# Redesigning a minibinder against an MmcQ/YjbR family protein

The target is an MmcQ/YjbR family DNA-binding protein from Actinomycetes.

Target sequence: MITPDDVRRLALALPETTQGTHFRNIAFKVRGRSFAGLEGDTHVTLSLGEEEVRAAVADETGIEEIRRSDRPIGIRVDLGAIAPDRFARLIELSWRHAAPKRLVTEYEHR

Starting minibinder: GRRMTTKELYEEVKKKEPEFIAEMKDEFRELGVDKMNKKEAEELAKELLEKAVKGSKIQVIADPEFGEEFLKEIQ

A model of the two together, with the target as the first chain:
């Protein structure tokens, strides 16, 4: 089971990521862009591109699609249902989606 | 009551929680204020304002004039 402390540690390990708020939720941001948000202690929302959302939802284990104006914009993840390794990959993918390309390139060459 | 228009809710949130409104403005700017029509602006405004009453019994009702008024306020 993934806890809010686990989410914070995973998010803050990513380059230039800070903790703040986004519409009353604890949120993690890179260069001012929110990419992950805590909903209580049970769910996380992750911003992703449309293709990435479709791929994640196809697995159907604890993942719901989030849409805006008929377009997929992210996923809502049940922290009690998702495997920790899979969640770690999804939160990194969300960071890659939000971060400037130069920062992602630097991260990939580490 | 149990019903509030987007305009009514906006005015209450603006008074009590100005940081929420600042976040709304940022969200509109990220999507492109010059790329939204009146209907899209109202839909986004309603979606975001609904977060301010999450968990309450308040139903948010669209105000056809509000989204455009909010776009003008941002610009």
């Amino acid at each position: 089971m993934i806890t809010p402390d686990d989410v914070r540690r995973l998010a803050l390990a990513l380059p230039e990521t800070t903790q703040g708020t986004h519409f009353r939720n604890i949120a993690f941001k890179v260069r001012g862009r929110s990419f992950a948000g805590l909903e209580g202690d049970t769910h996380v929302t992750l911003s992703l591109g449309e293709e990435e959302v479709r791929a994640a939802v196809a697995d159907e284990t604890g993942i719901e699609e989030i849409r805006r104006s008929d377009r997929p914009i992210g996923i809502r993840v049940d922290l009690g249902a998702i495997a920790p390794d899979r969640f770690a990959r999804l939160i990194e993918l969300s960071w890659r989606h939000a971060a400037p390309k130069r920062l992602v390139t630097e991260y990939e060459h580490r | 009551g149990r019903r509030m228009t987007t305009k009514e809710l906006y005015e209450e949130v603006k008074k009590k929680e100005p940081e929420f409104i600042a976040e709304m403005k940022d969200e509109f700017r990220e999507l492109g204020v010059d790329k939204m029509n009146k209907k899209e602006a109202e839909e986004l405004a309603k979606e975001l304002l609904e977060k301010a009453v999450k968990g309450s019994k308040i139903q948010v009702i669209a105000d056809p004039e509000f989204g455009e008024e909010f776009l003008k306020e941002i610009q």

All structures and binding changes described here are computational predictions, and none has been checked by experiment.

## L48→F

The first mutant carries L48→F in the binder's third helix, and it is computed to be unfavorable. In the starting design, L48 rests against F23, an aromatic residue on a loop of the target. With phenylalanine in its place, the binder has no reliably predicted position on the target, so there are no new contacts to inspect.

Aromatic rings often pair well, but they need room and a suitable angle. The larger, stiffer ring may simply not fit where leucine does. The starting design remains the parent, meaning the best design so far and the one each mutant is built from and compared with.

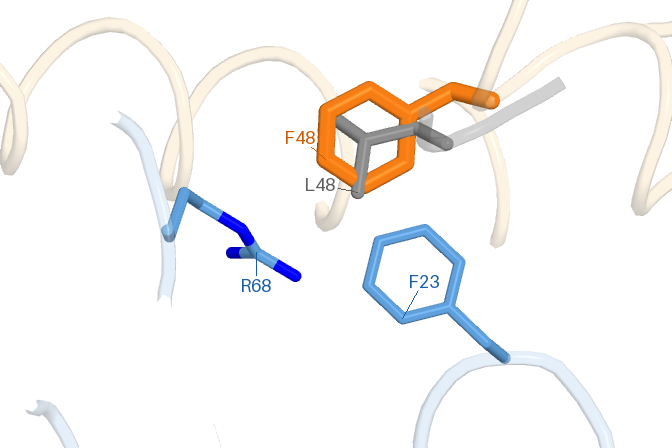
Binder L48→F near target F23 and R68, with the old side chain in gray, the new one in orange and the target's residues in blue. Dashes in these pictures mark polar contacts in a single prediction; the discussion ignores those that don't recur across predictions.

## E30→R and L31→R

Together, the helix 2 replacements E30→R and L31→R are computed to be strongly unfavorable. The parent's E30 forms a salt bridge with target R33, while its L31 lies against target R68. The mutant cannot be placed on the target with confidence.

Charge repulsion is a likely cause, since both new arginines occupy positions that faced arginines on the target. The damage cannot be assigned to either replacement alone, and neither is kept.

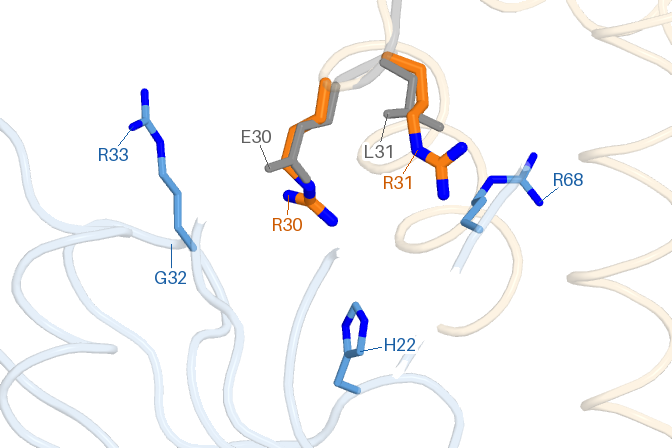
Binder E30→R and L31→R, shown with target H22, G32, R33 and R68.

## E23→V

E23→V, also in helix 2, is computed to be highly unfavorable. Binder E23 nestles against target H22 and F23 and makes a hydrogen bond to the backbone of that phenylalanine. No dependable model of the complex emerges with valine.

Valine's side chain cannot form hydrogen bonds, and its branching close to the backbone is a poor match for a helix. Either property could contribute. The parent stays as it is.

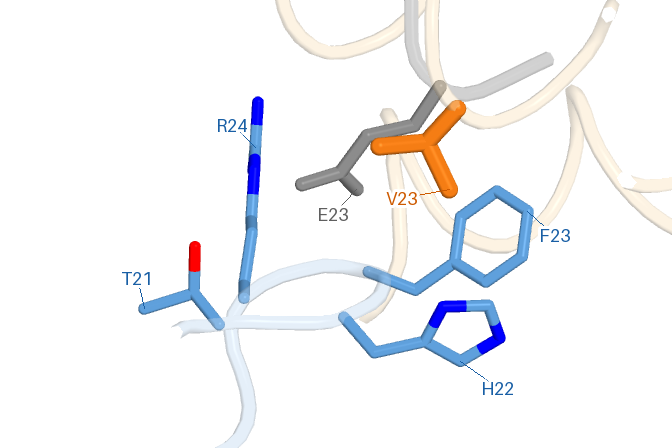
The binder's E23→V replacement beside target T21, H22, F23 and R24.

## E23→D

At the same position, E23→D is computed to be favorable. Aspartate preserves what glutamate did, fitting against target H22 and F23 and hydrogen bonding to the F23 backbone. Elsewhere, binder E17 now packs against target R24, its salt bridge partner.

Because position 23 keeps the same partners, its contacts do not fully explain the gain. Aspartate is one methylene group shorter, so it may make the hydrogen bond with less flexibility to give up, or let the helix settle closer. This mutant becomes the parent.

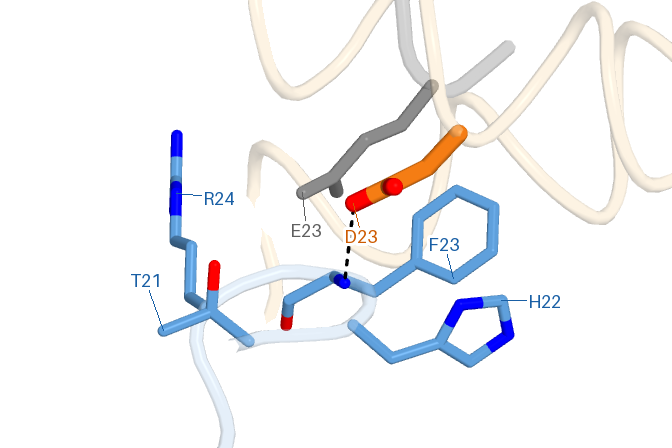
Binder E23→D, with target residues T21, H22, F23 and R24.

## E27→P

Putting proline into helix 2 with E27→P is computed to be unfavorable. In the parent, E27 hydrogen bonds to target H22, lies against H22 and F23, and forms a salt bridge with target R68. Proline retains only the contact with F23. The binder also shifts on the target, and its E17 no longer packs against target R24.

The missing polar contacts probably matter, and proline may distort the helix as well, since it lacks the backbone NH that helical hydrogen bonding uses. E27 is retained.

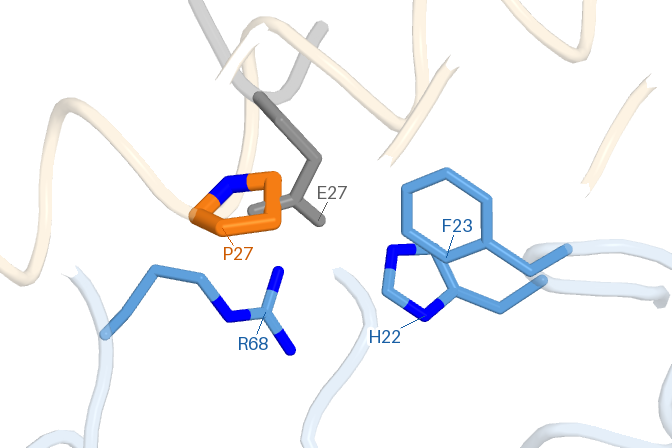
Binder E27→P alongside target H22, F23 and R68.

## M36→L and N37→S

A mutant combining M36→L and N37→S, both in a binder loop, is computed to be favorable. Neither original residue has a consistent contact with the target. Afterward, L36 just grazes target S69, and S37 still has no steady partner.

Such a faint contact does little to explain the result. The pair might alter the loop's shape or its support for the neighboring helices, but that is conjecture, and their separate effects are unknown. Both replacements pass into the new parent, joining D23.

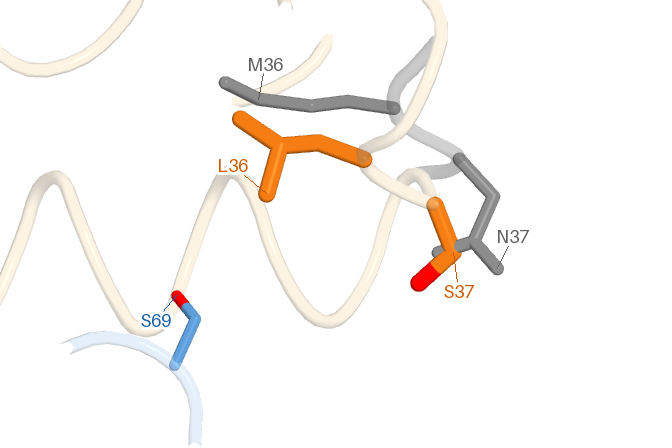
The binder replacements M36→L and N37→S, with target S69.

## R3→E

The charge reversal R3→E, in the binder's first strand, is computed to be roughly neutral. Neither arginine nor glutamate makes lasting contact with the target here. Although the binding site is rich in arginine, making the binder more negative at this remote position appears to offer nothing. The parent keeps R3.

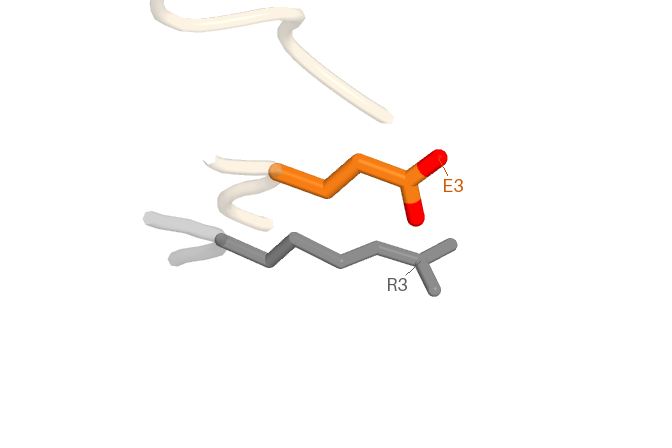
Binder R3→E, with no target residue near enough to be drawn.

## E68→L

With E68→L in the binder's fourth helix, binding is computed to be essentially unchanged. The glutamate has no steady partner on the target, and leucine finds none either. An added hydrophobic side chain generally helps binding when it is buried in the interface, and this one seems too far away. The replacement is not carried forward.

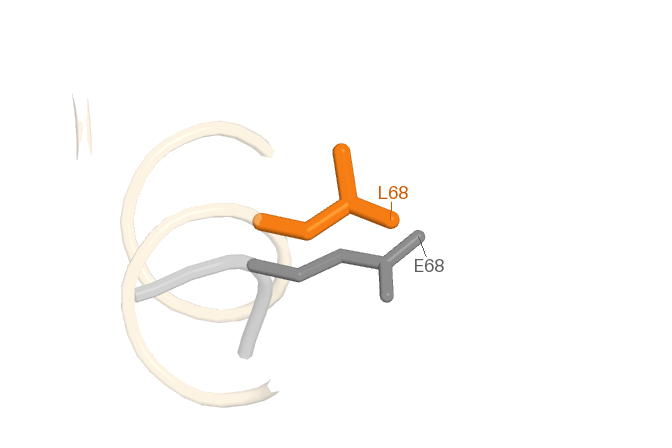
Binder E68→L, too far from the target for any of its residues to appear.

## F20→K

F20→K, in helix 2, is computed to be very unfavorable. The parent's F20 ring lies against target F23 and R24, whereas lysine brings a positive charge close to the positive R24. The salt bridge from binder E17 to that arginine disappears, and binder M24 and E27 lose their packing against target F23.

New hydrogen bonds form from binder D23 to target H22 and from binder E30 to target H97, but they evidently do not compensate. Lost aromatic packing and added repulsion together offer a plausible explanation. F20 stays.

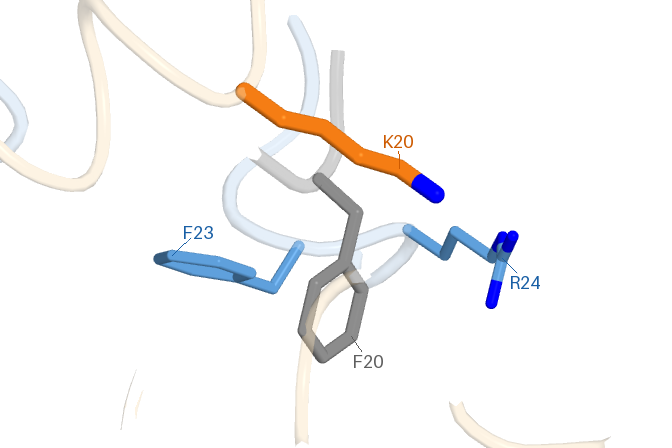
Binder F20→K next to target F23 and R24.

## D23→L

The D23→L mutant is computed to be unfavorable by a wide margin. In the parent, D23 touches target H22 and F23 and hydrogen bonds to the F23 backbone. With leucine, the binding arrangement is too uncertain to interpret.

This result helps make sense of the earlier valine mutant. Leucine is comfortable in helices, yet it too fares badly, so helix preference is unlikely to be the whole story. Both nonpolar residues lack the hydrogen bond acceptor that aspartate and glutamate share. The parent holds on to D23.

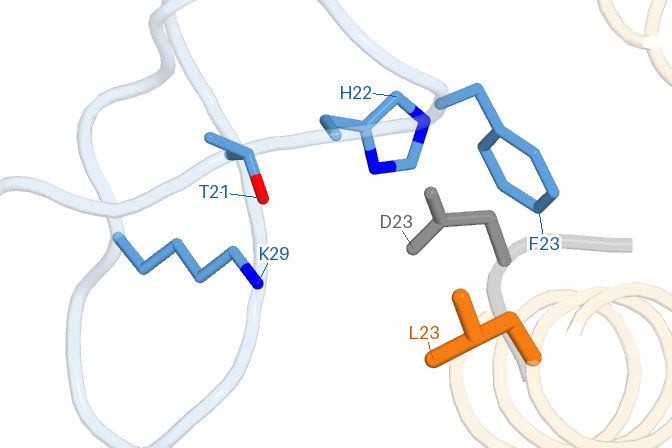
Binder D23→L among target T21, H22, F23 and K29.

## L31→E

In helix 2, L31→E is computed to be favorable. The parent's leucine leans on target R68 and has a backbone hydrogen bond with target R71. Glutamate instead forms salt bridges with both arginines. In addition, binder E47 gains packing against target R68, and binder K51 no longer holds its positive charge close to that residue.

Leucine can use only the nonpolar surface of an arginine, while a carboxylate complements its charged tip, which probably explains the gain. The same reasoning fits the poor showing of the earlier double mutant with arginine here. E31 becomes part of the parent.

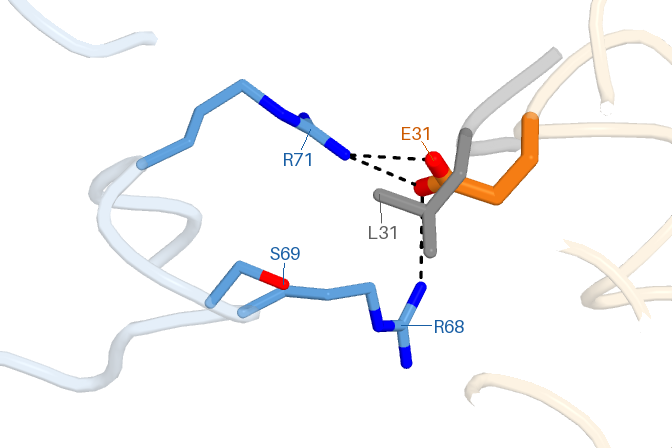
Binder L31→E, shown with target R68, S69 and R71.

## R3→K

The conservative replacement R3→K is computed to make no appreciable difference. Like the arginine, lysine in this strand has no stable contact with the target. Keeping the charge and reversing it give similar results, suggesting that binder position 3 has little influence on the interface. The parent is unchanged.

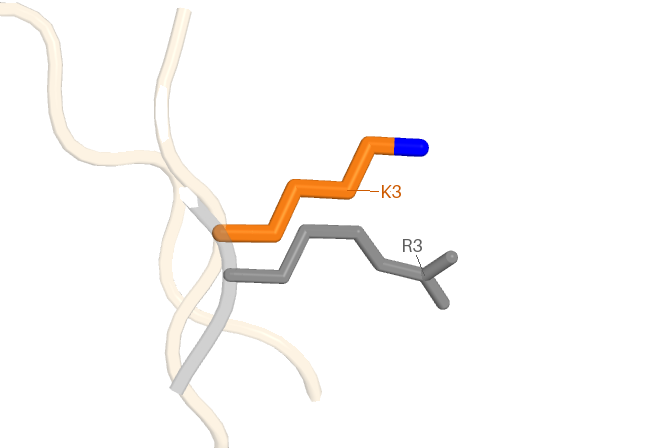
Binder R3→K, without any target residue close enough to show.

## D26→A and E30→D

Pairing D26→A with E30→D in helix 2 is computed to be unfavorable. Binder D26 only brushes target G32, and alanine gives up that contact. At binder position 30, aspartate maintains the salt bridge with target R33. Binder E19 picks up a hydrogen bond to target T21, while binder E47 loses its packing against target R68.

The shorter acid may reach R33 less comfortably, or removing D26 may cost useful negative charge near a positive surface. The contacts do not settle which, and both replacements are dropped.

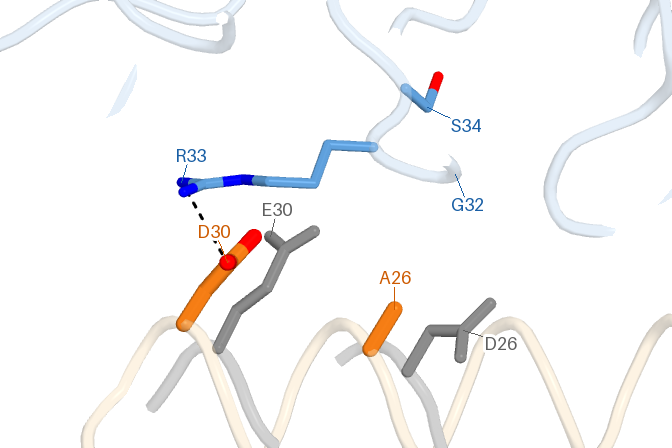
Binder D26→A and E30→D near target G32, R33 and S34.

## F20→Y and L48→K

The mutant with F20→Y in helix 2 and L48→K in helix 3 is computed to be strongly unfavorable. Both new residues still rest against target F23, and tyrosine also reaches target R24. The losses lie elsewhere: binder E27 gives up its hydrogen bond to target H22, and binder E47 and K51 no longer pack against target R68 and F23, respectively.

Each replacement adds polarity around the target's F23 ring, a hydroxyl in one case and a charge in the other. That may disturb a nonpolar cluster even though the residues still touch, but their individual shares are unknown. Neither enters the parent.

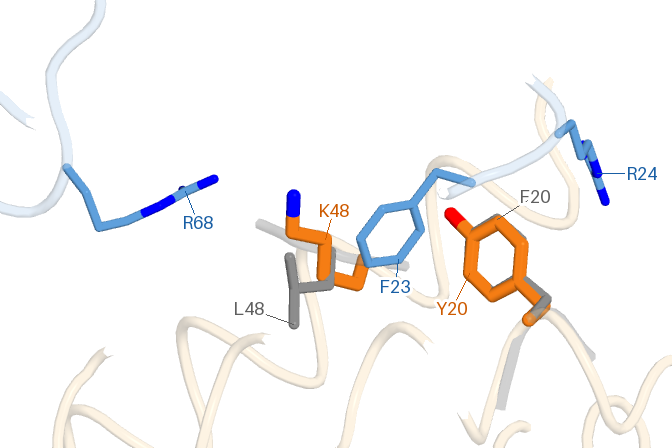
Binder F20→Y and L48→K with target F23, R24 and R68.

## E27→V and E47→D

Made together, E27→V in helix 2 and E47→D in helix 3 are computed to be unfavorable. Binder E27 has a hydrogen bond to target H22 and a salt bridge with target R68, which valine trades for nonpolar contact with target F23. Binder E47 both lies along R68 and pairs with its charge, but aspartate has no steady target contact.

The likely cost is that R68 loses acidic partners, although neither replacement is tested alone. Aspartate seems too short at position 47, a reminder that conserving charge need not conserve a salt bridge. Both glutamates remain.

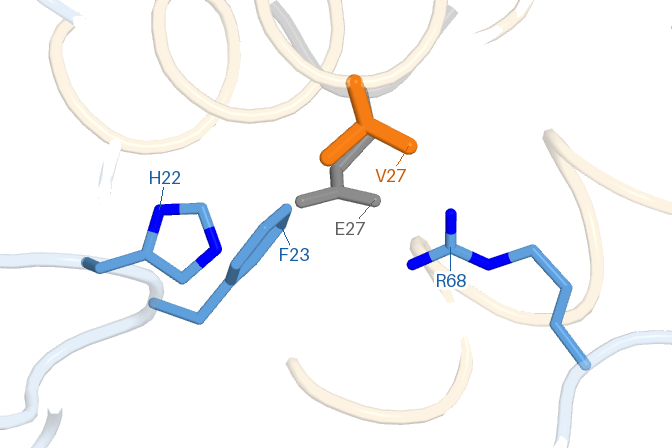
Binder E27→V beside target H22, F23 and R68.

## E17→N

E17→N, in a binder loop, is computed to be highly unfavorable. Glutamate runs alongside target R24 and forms a salt bridge with it, while asparagine makes only glancing contact. Being both shorter and neutral, asparagine presumably lacks the reach and the charge to hold this arginine. The parent keeps E17.

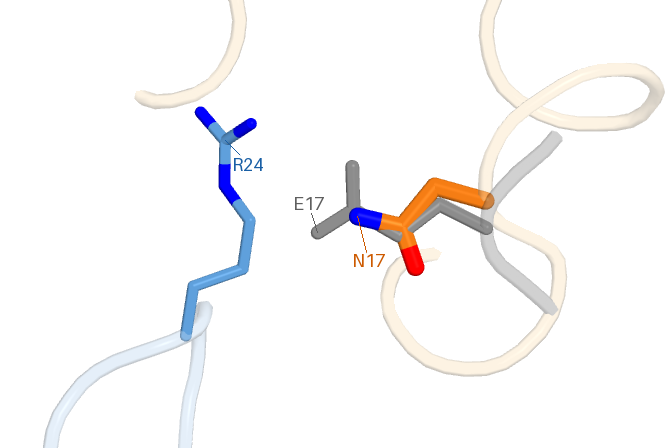
The binder's E17→N replacement and target R24.

## F20→Y and D23→E

Combining F20→Y and D23→E in helix 2 is computed to be very unfavorable. Tyrosine keeps the contact with target F23 and adds one with target R24. Glutamate preserves the packing and backbone hydrogen bond with target F23 but no longer rests against target H22.

The wider interface rearranges. Binder E40 gains packing against target R68 and a salt bridge with target R71, and binder E43 hydrogen bonds to the backbone of target S69. Meanwhile, target R68 loses its salt bridge with binder E27 and its packing with binder E47, and binder K51 comes away from target F23.

D23→E undoes an earlier gain and probably contributes. Tyrosine is also suspect, as both mutants containing it fare badly, but it is never tested by itself. Neither replacement is kept.

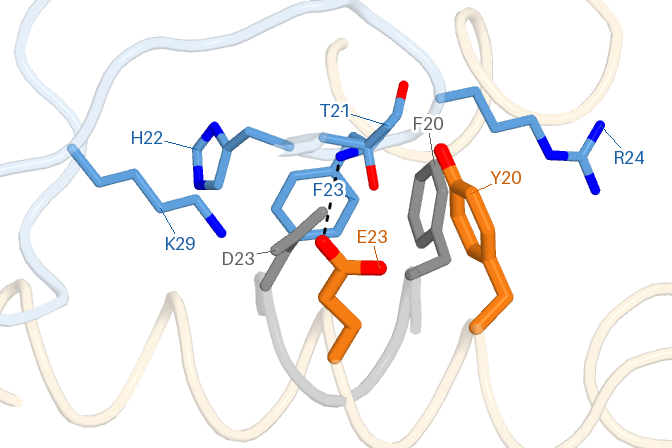
Binder F20→Y and D23→E, with target T21, H22, F23, R24 and K29.

## The final design

The best design overall carries E23→D, L31→E, M36→L and N37→S. Relative to the starting minibinder, this combination is computed to be strongly favorable, and its interface is predicted with confidence.

Final sequence: GRRMTTKELYEEVKKKEPEFIADMKDEFREEGVDKLSKKEAEELAKELLEKAVKGSKIQVIADPEFGEEFLKEIQ

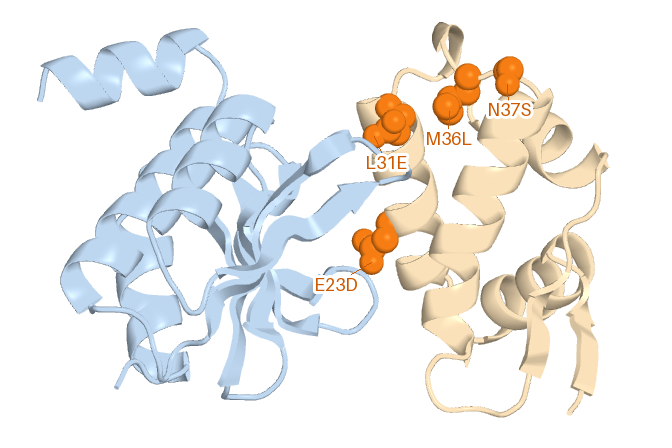
The whole final complex, with the target in pale blue, the binder in pale orange and the side chains that differ from the start as orange spheres.

## What this target wants from a binder

The predictions favor a largely nonpolar cradle for target F23, built from binder F20, M24, L48 and probably the hydrocarbon stem of K51. Beside it, binder position 23 does best with an acid that can hydrogen bond to the target's backbone, with aspartate preferred over glutamate.

Around that center, they favor glutamates that reach the target's arginines: binder E17 for target R24, E30 for R33, E27 and E47 for R68, and E31 for both R68 and R71. Binder E27 also hydrogen bonds to target H22, binder L44 lies against R68, and binder A52 makes a backbone hydrogen bond with R24. The binder's L36 and S37 are favored as a pair, for unclear reasons, while the replacements at its distant positions 3 and 68 make little difference.

The predictions argue against placing positive charges opposite the target's arginines. On the binder, they also disfavor nonpolar residues at position 23, proline at 27, phenylalanine at 48 and a short, neutral residue at 17. Shortening the acids at 30 and 47 deserves caution, though that evidence comes only from double mutants. Negative charge is expected to help where the side chain has the position and length to meet a specific partner.